Sequence Edits in a Three-Helix Minibinder Against a VOC Family Protein

The surface covered by the binder is mixed: a greasy centre of strand and helix residues, bordered by charged side chains on helices and loops. It belongs to a VOC family protein from Actinomycetes, possibly one domain of a longer chain. The binder is a 65-residue minibinder of three helices. All structures here are modelled, and every effect on binding is a computed estimate, not a laboratory measurement.

Target sequence: MQLHHLGWAVHSIEASREHFETQLGLPYEGAEEFPTLTVAFFRAGATLIELLEPKSDEDEVAQFLRERGEGIHHCAYLVDDVATALADAEAHGMSLMDTVPRPGSRGTTIGFVDPRRADRILVEYVREPVA
Starting binder sequence: QTIRELFETLDKEELRELIKVLLSFFESRFEDAAENGDLTDAVLEGFDDTYEQLVEAADVLYEMQ

In the starting model, the binder's helix 1 lies near target residues L3, C75, Y77 and I121. Helix 2 crosses W8, H19, L24, I72 and E70, and helix 3 runs beside R68 and G69. Each mutant below is built on the running best, at first the starting design. A mutant predicted to improve on it takes its place; any other is set aside.

1. Against the running best, the F25E mutant is predicted to lose heavily on affinity. F25, on helix 2, packs against the target's W8, F20, E70 and G71. The model gives no reliable placement for the glutamate. A likely reason is that a negative charge suits neither the aromatic neighbours nor the acidic E70.

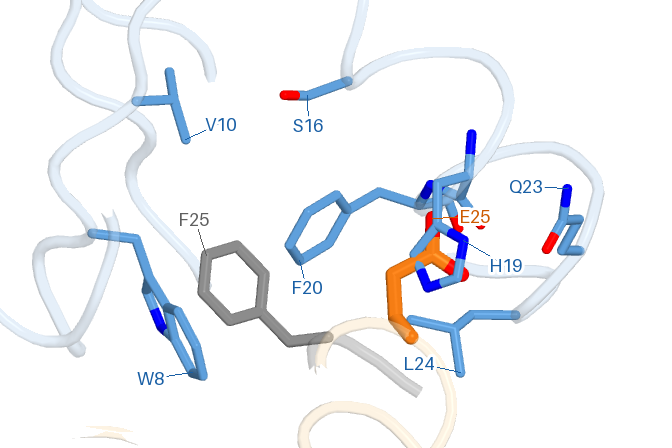
Close-up of F25E, with the old side chain in gray, the new one in orange and target residues including W8, H19, F20 and L24 in blue. In every panel, a dashed line is a polar contact in that particular model; the text goes by what most predictions agree on, which may be fewer bonds.

2. If you make the edit E14W in this binder, binding to the target is predicted to go down. E14, near the start of helix 2, has only marginal contact with the target's A46. Where the tryptophan settles is uncertain, so the contacts do not explain the loss.

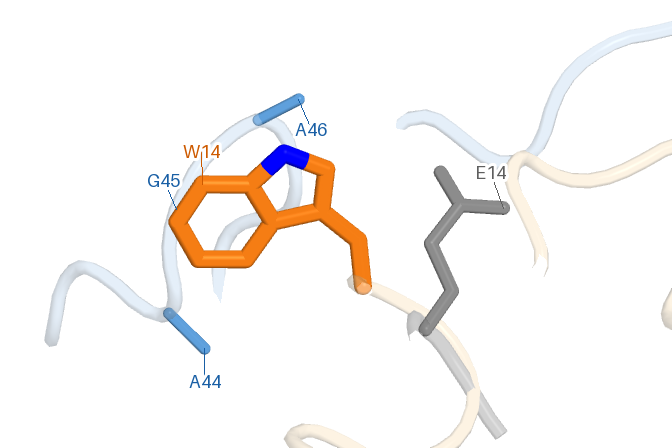
Close-up of E14W beside target residues A44, G45 and A46.

3. Mutant L6I+Q53L is predicted to be affinity-lowering. On helix 1, L6 packs on the target's L3, C75 and Y77; on helix 3, Q53 rests on I72. Neither new side chain is placed with confidence. The edits arrive together, so the loss cannot be assigned to either one.

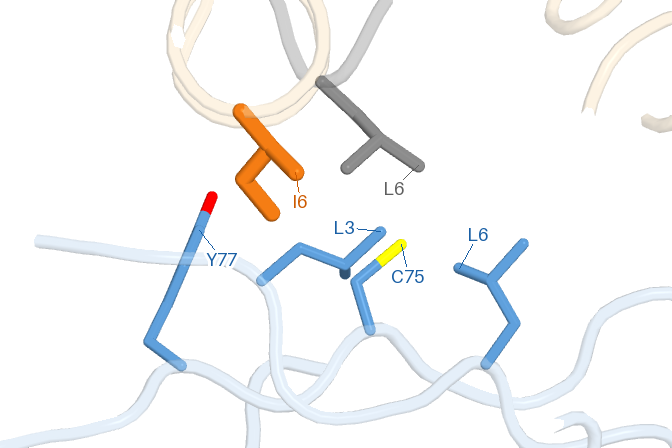
Close-up of L6I, from the L6I+Q53L mutant, with target residues L3, L6, C75 and Y77.

4. Against the target, the R29I form is expected to perform worse than the running best. R29, towards the end of helix 2, forms a salt bridge with the target's E70. Isoleucine has no charge and cannot keep that pairing, which probably accounts for the drop, though its own position is unresolved.

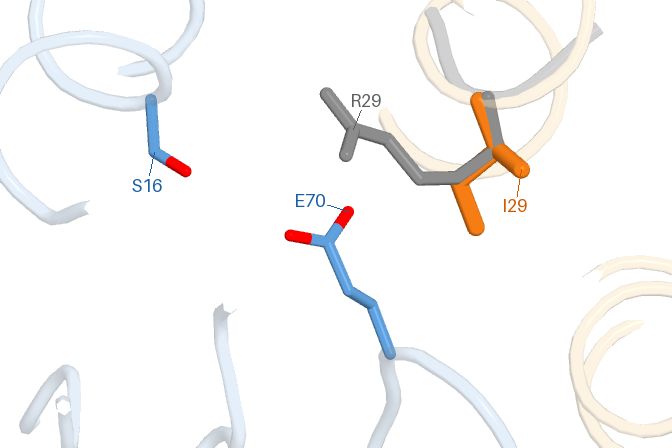
Close-up of R29I with target residues S16 and E70.

5. Against the running best, the F25L mutant is predicted to lose on affinity, less severely than F25E. The edit returns to the helix 2 position that packs on the target's W8, F20, E70 and G71. Leucine is greasy but not aromatic, and its placement is unclear. The pair of results suggests that oiliness helps here but does not fully replace the phenylalanine ring.

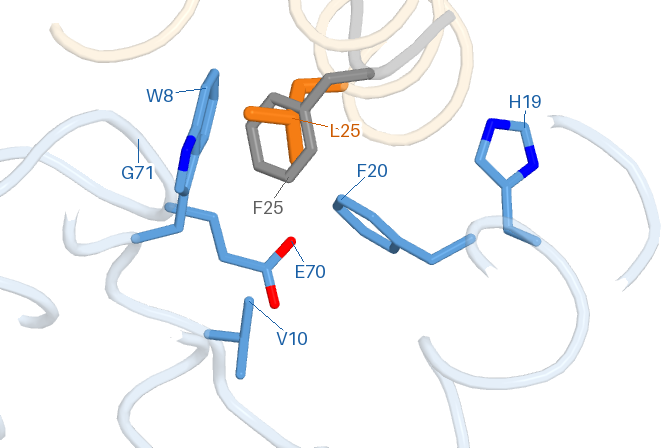
Close-up of F25L with target residues W8, V10, H19, F20, E70 and G71.

6. If you make the edit L22W, binding is predicted to go down. L22 sits mid-helix 2 and packs on the target's W8 and I72. Tryptophan is also hydrophobic but much larger, and the model does not place it reliably. Its bulk may be more than this site accommodates.

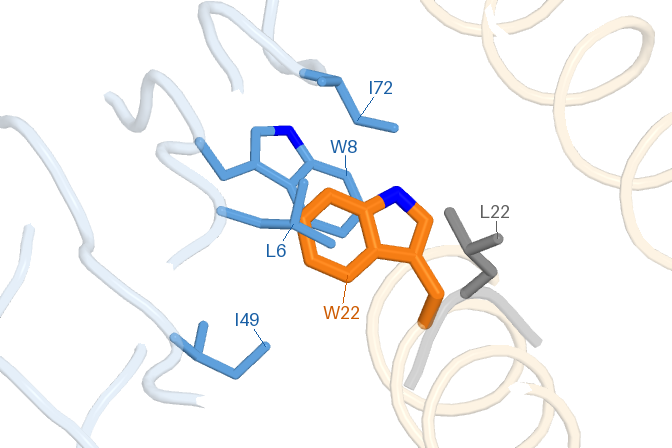
Close-up of L22W with target residues L6, W8, I49 and I72.

7. Mutant I3K is predicted to be affinity-lowering. I3, at the start of helix 1, packs on the target's I121, while its backbone hydrogen-bonds to D119. The lysine has no dependable position. Putting a charged side chain in place of a greasy one beside I121 is a plausible cause.

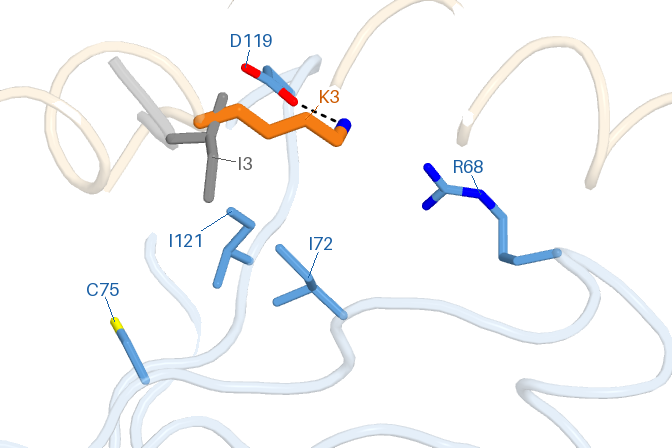
Close-up of I3K with target residues R68, I72, C75, D119 and I121.

8. Against the target, the V21I+E45K form is predicted to perform far better than the running best. On helix 2, V21 touches W8; the larger I21 keeps that contact and adds the target's L24 and L26. On helix 3, residue 45 packs on R68 both as glutamate and as lysine. Elsewhere, I3 gains contact with I72, while Q1 loses its hydrogen bonds to Y77 and R117. The extra greasy contact at 21 may contribute, but the two edits are not separated. Both carry forward.

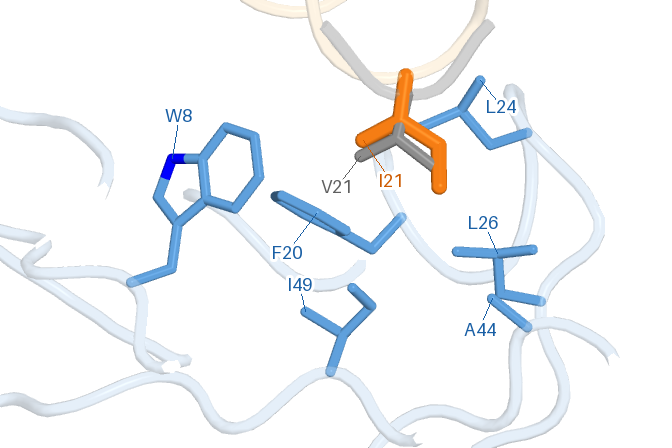
Close-up of V21I, from the V21I+E45K mutant, with target residues W8, F20, L24, L26, A44 and I49.

9. Against the running best, the E17I+L22S mutant is predicted to lose by a wide margin. On helix 2, E17 barely meets the target's L26, whereas I17 packs on A44. L22 packs on W8 and I72, but S22 only grazes W8. The binder also shifts, and I3 leaves I72. Replacing a greasy side chain with a small polar one may be costly, although the paired edits prevent a firm assignment.

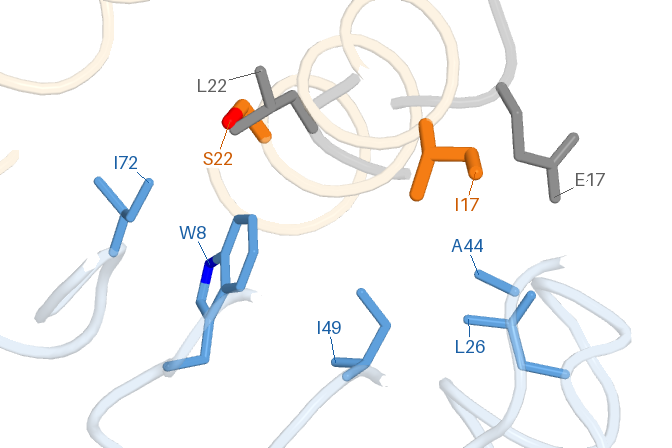
Close-up of E17I+L22S with target residues W8, L26, A44, I49 and I72.

10. If you make the edit S28G, binding is predicted to go down sharply. S28, on helix 2, packs on the target's H19; glycine leaves only a trace of that contact. I21 gains I49 and T2 gains a hydrogen bond to R120, but I3 loses I72. Glycine is also the most flexible residue, so a less stable helix may add to the loss.

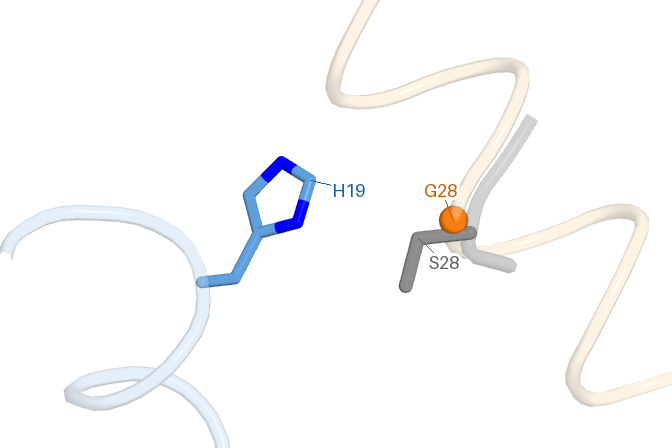
Close-up of S28G with target residue H19.

11. Mutant L22V+K45E is predicted to be affinity-preserving. On helix 2, V22 has weaker contact with the target's W8 and I72 than L22 does. On helix 3, E45 still packs on R68 and gains a salt bridge with R120. The smaller greasy side chain and the new charge pairing may offset each other, but this mutant cannot show that. The running best keeps L22 and K45.

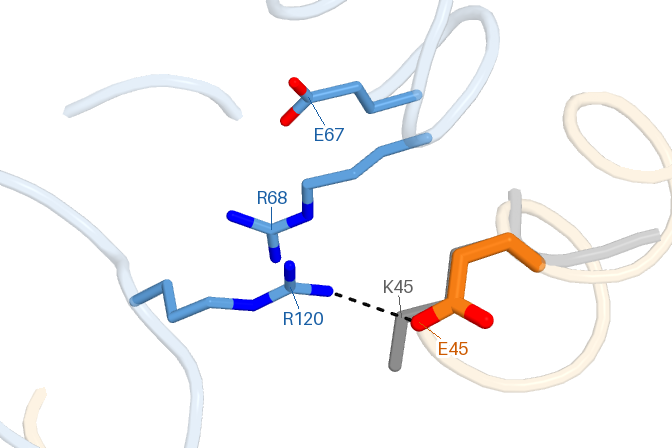
Close-up of K45E, from the L22V+K45E mutant, with target residues E67, R68 and R120.

12. Against the target, the L6A form is predicted to perform better than the running best. On helix 1, L6 packs on L3 and C75. A6 gives up L3, keeps C75, and its backbone hydrogen-bonds to Y77. Q53 regains contact with I72, while F25 loses F20. The small side chain may allow a closer fit here. L6A joins V21I and E45K in the running best.

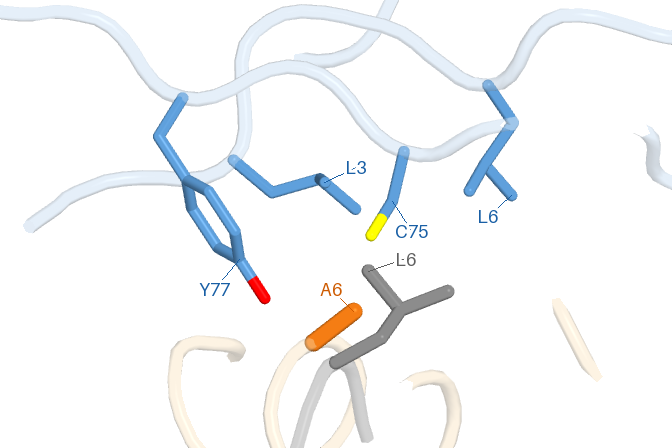
Close-up of L6A with target residues L3, L6, C75 and Y77.

13. Against the running best, the Q1M mutant is predicted to lose on affinity. Q1, in the loop before helix 1, packs on the target's D119. The binder's new methionine instead packs on the target's own M1 and on Y77, with a backbone hydrogen bond to R117. Meanwhile, T2 and I3 lose their backbone hydrogen bonds to D119, a likely cost of the change.

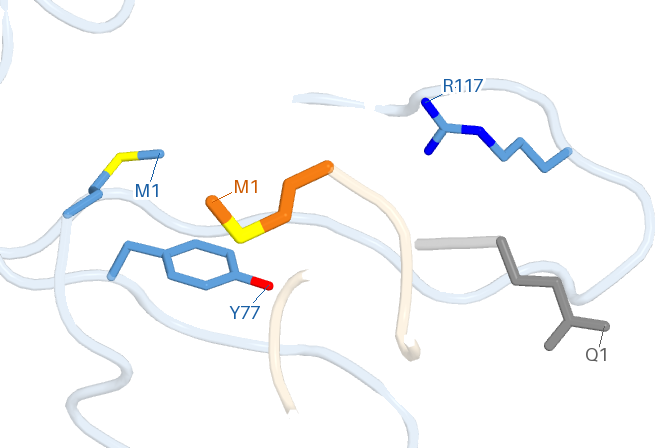
Close-up of Q1M with target residues M1, Y77 and R117.

14. If you make the edit E5F, binding is predicted to stay about level. E5, on helix 1, forms a salt bridge with the target's R117; F5 loses it and only brushes Y77. I3 gains I121 and A6 gains L3, and these greasy contacts may compensate. The running best retains E5.

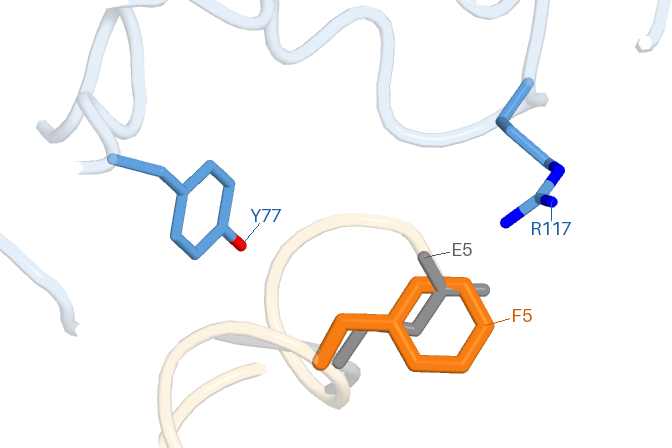
Close-up of E5F with target residues Y77 and R117.

15. Mutant Q1V is predicted to be affinity-lowering. The loop residue Q1 packs on D119, whereas V1 turns to the target's Y77, M94 and V123. The binder shifts, and T2 and I3 again lose their backbone hydrogen bonds to D119. As with Q1M, new greasy contacts do not seem to repay that loss.

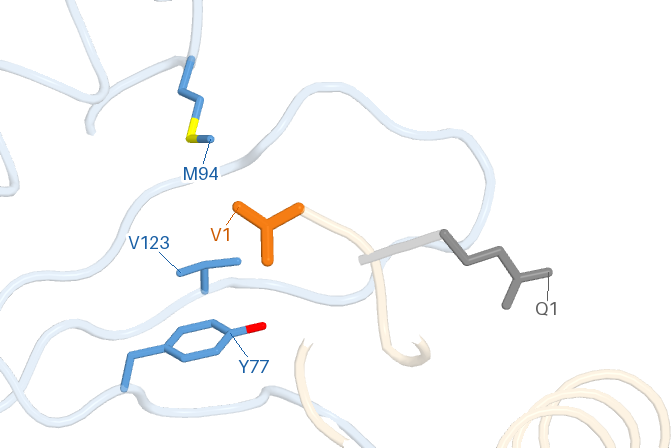
Close-up of Q1V with target residues Y77, M94 and V123.

16. Against the target, the L10M+I21F form is predicted to perform worse than the running best. In the loop after helix 1, M10 keeps L10's contact with L3 and adds T47. On helix 2, F21 keeps W8, L24 and L26 and adds F20 and I49. The contacts grow, so they do not explain the loss, and the edits cannot be told apart.

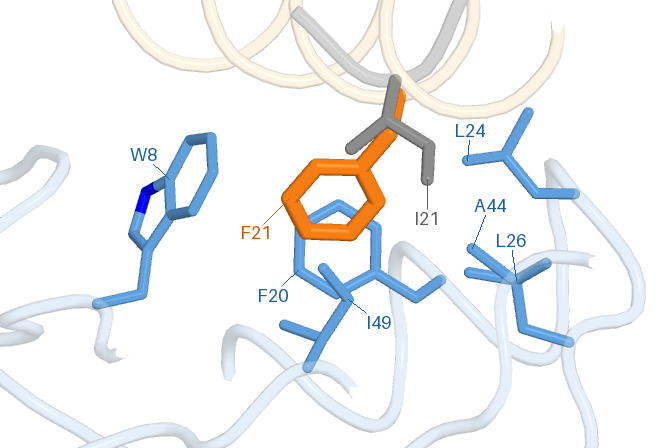
Close-up of I21F, from the L10M+I21F mutant, with target residues W8, F20, L24, L26, A44 and I49.

17. Against the running best, the Q1R+E5N mutant is predicted to tie on affinity. In the first loop, R1 still packs on the target's D119, an oppositely charged neighbour. On helix 1, N5 loses E5's salt bridge with R117 and barely reaches Y77. L22 regains I72, which may help to balance the loss. Neither edit is kept.

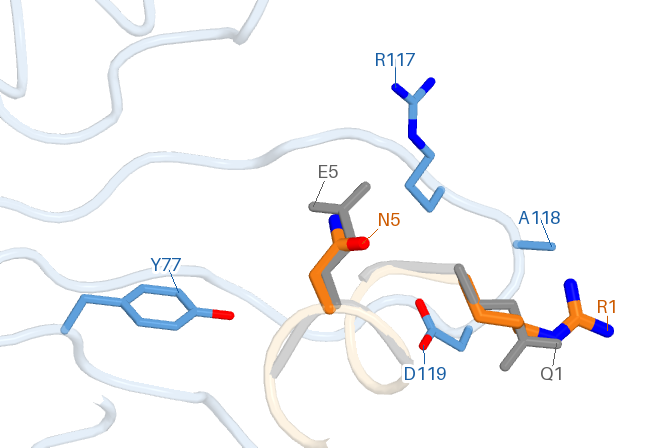
Close-up of Q1R+E5N with target residues Y77, R117, A118 and D119.

18. If you make the edit F25Y, binding is predicted to hold roughly steady. On helix 2, F25 packs on the target's W8, E70 and G71. Y25 keeps W8 and E70, gains F20 and a hydrogen bond to E70, and gives up G71. The aromatic ring is preserved, which fits the milder outcome than with F25L or F25E. F25 stays.

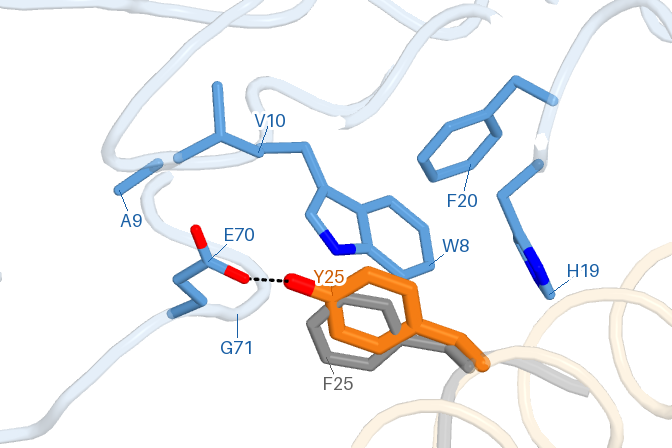
Close-up of F25Y with target residues W8, A9, V10, H19, F20, E70 and G71.

The overall best is therefore the mutant from paragraph 12, which carries L6A, V21I and E45K and is predicted to bind far better than the starting design.

Final binder sequence: QTIREAFETLDKEELRELIKILLSFFESRFEDAAENGDLTDAVLKGFDDTYEQLVEAADVLYEMQ

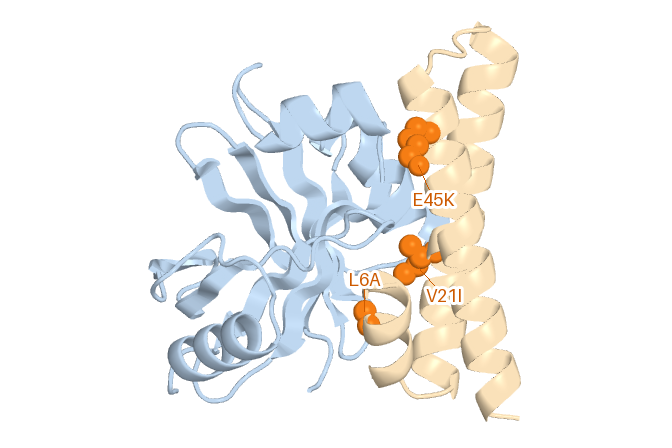
The whole final complex, with the target in pale blue, the binder in pale orange and the side chains changed from the start (L6A, V21I and E45K) as orange spheres.

What this target wants from a binder, as far as the predictions go, is a greasy helix 2 with well-chosen sizes. Position 25 favors an aromatic ring against W8: tyrosine is tolerated, leucine is weaker and glutamate much worse. Position 22 favors a mid-sized greasy side chain; tryptophan is disfavored, serine appears in a poor pair and valine in a neutral one. Isoleucine at 21 belongs to the strongest gain, though E45K shares the credit, and phenylalanine there appears only in a losing pair. S28 is best kept near H19, and R29 best kept opposite E70.

On helix 1, position 6 favors alanine beside C75, and position 3 favors isoleucine over lysine. Position 1 favors a polar side chain near D119; methionine and valine both lose, while arginine ties alongside E5N. The salt bridge from E5 to R117 seems dispensable, since both mutants lacking it hold level. At position 45, either charge may serve beside R68, but no mutant tests that alone. The predictions advise against acid near E70, excess bulk at 22, and assuming that more contacts mean tighter binding.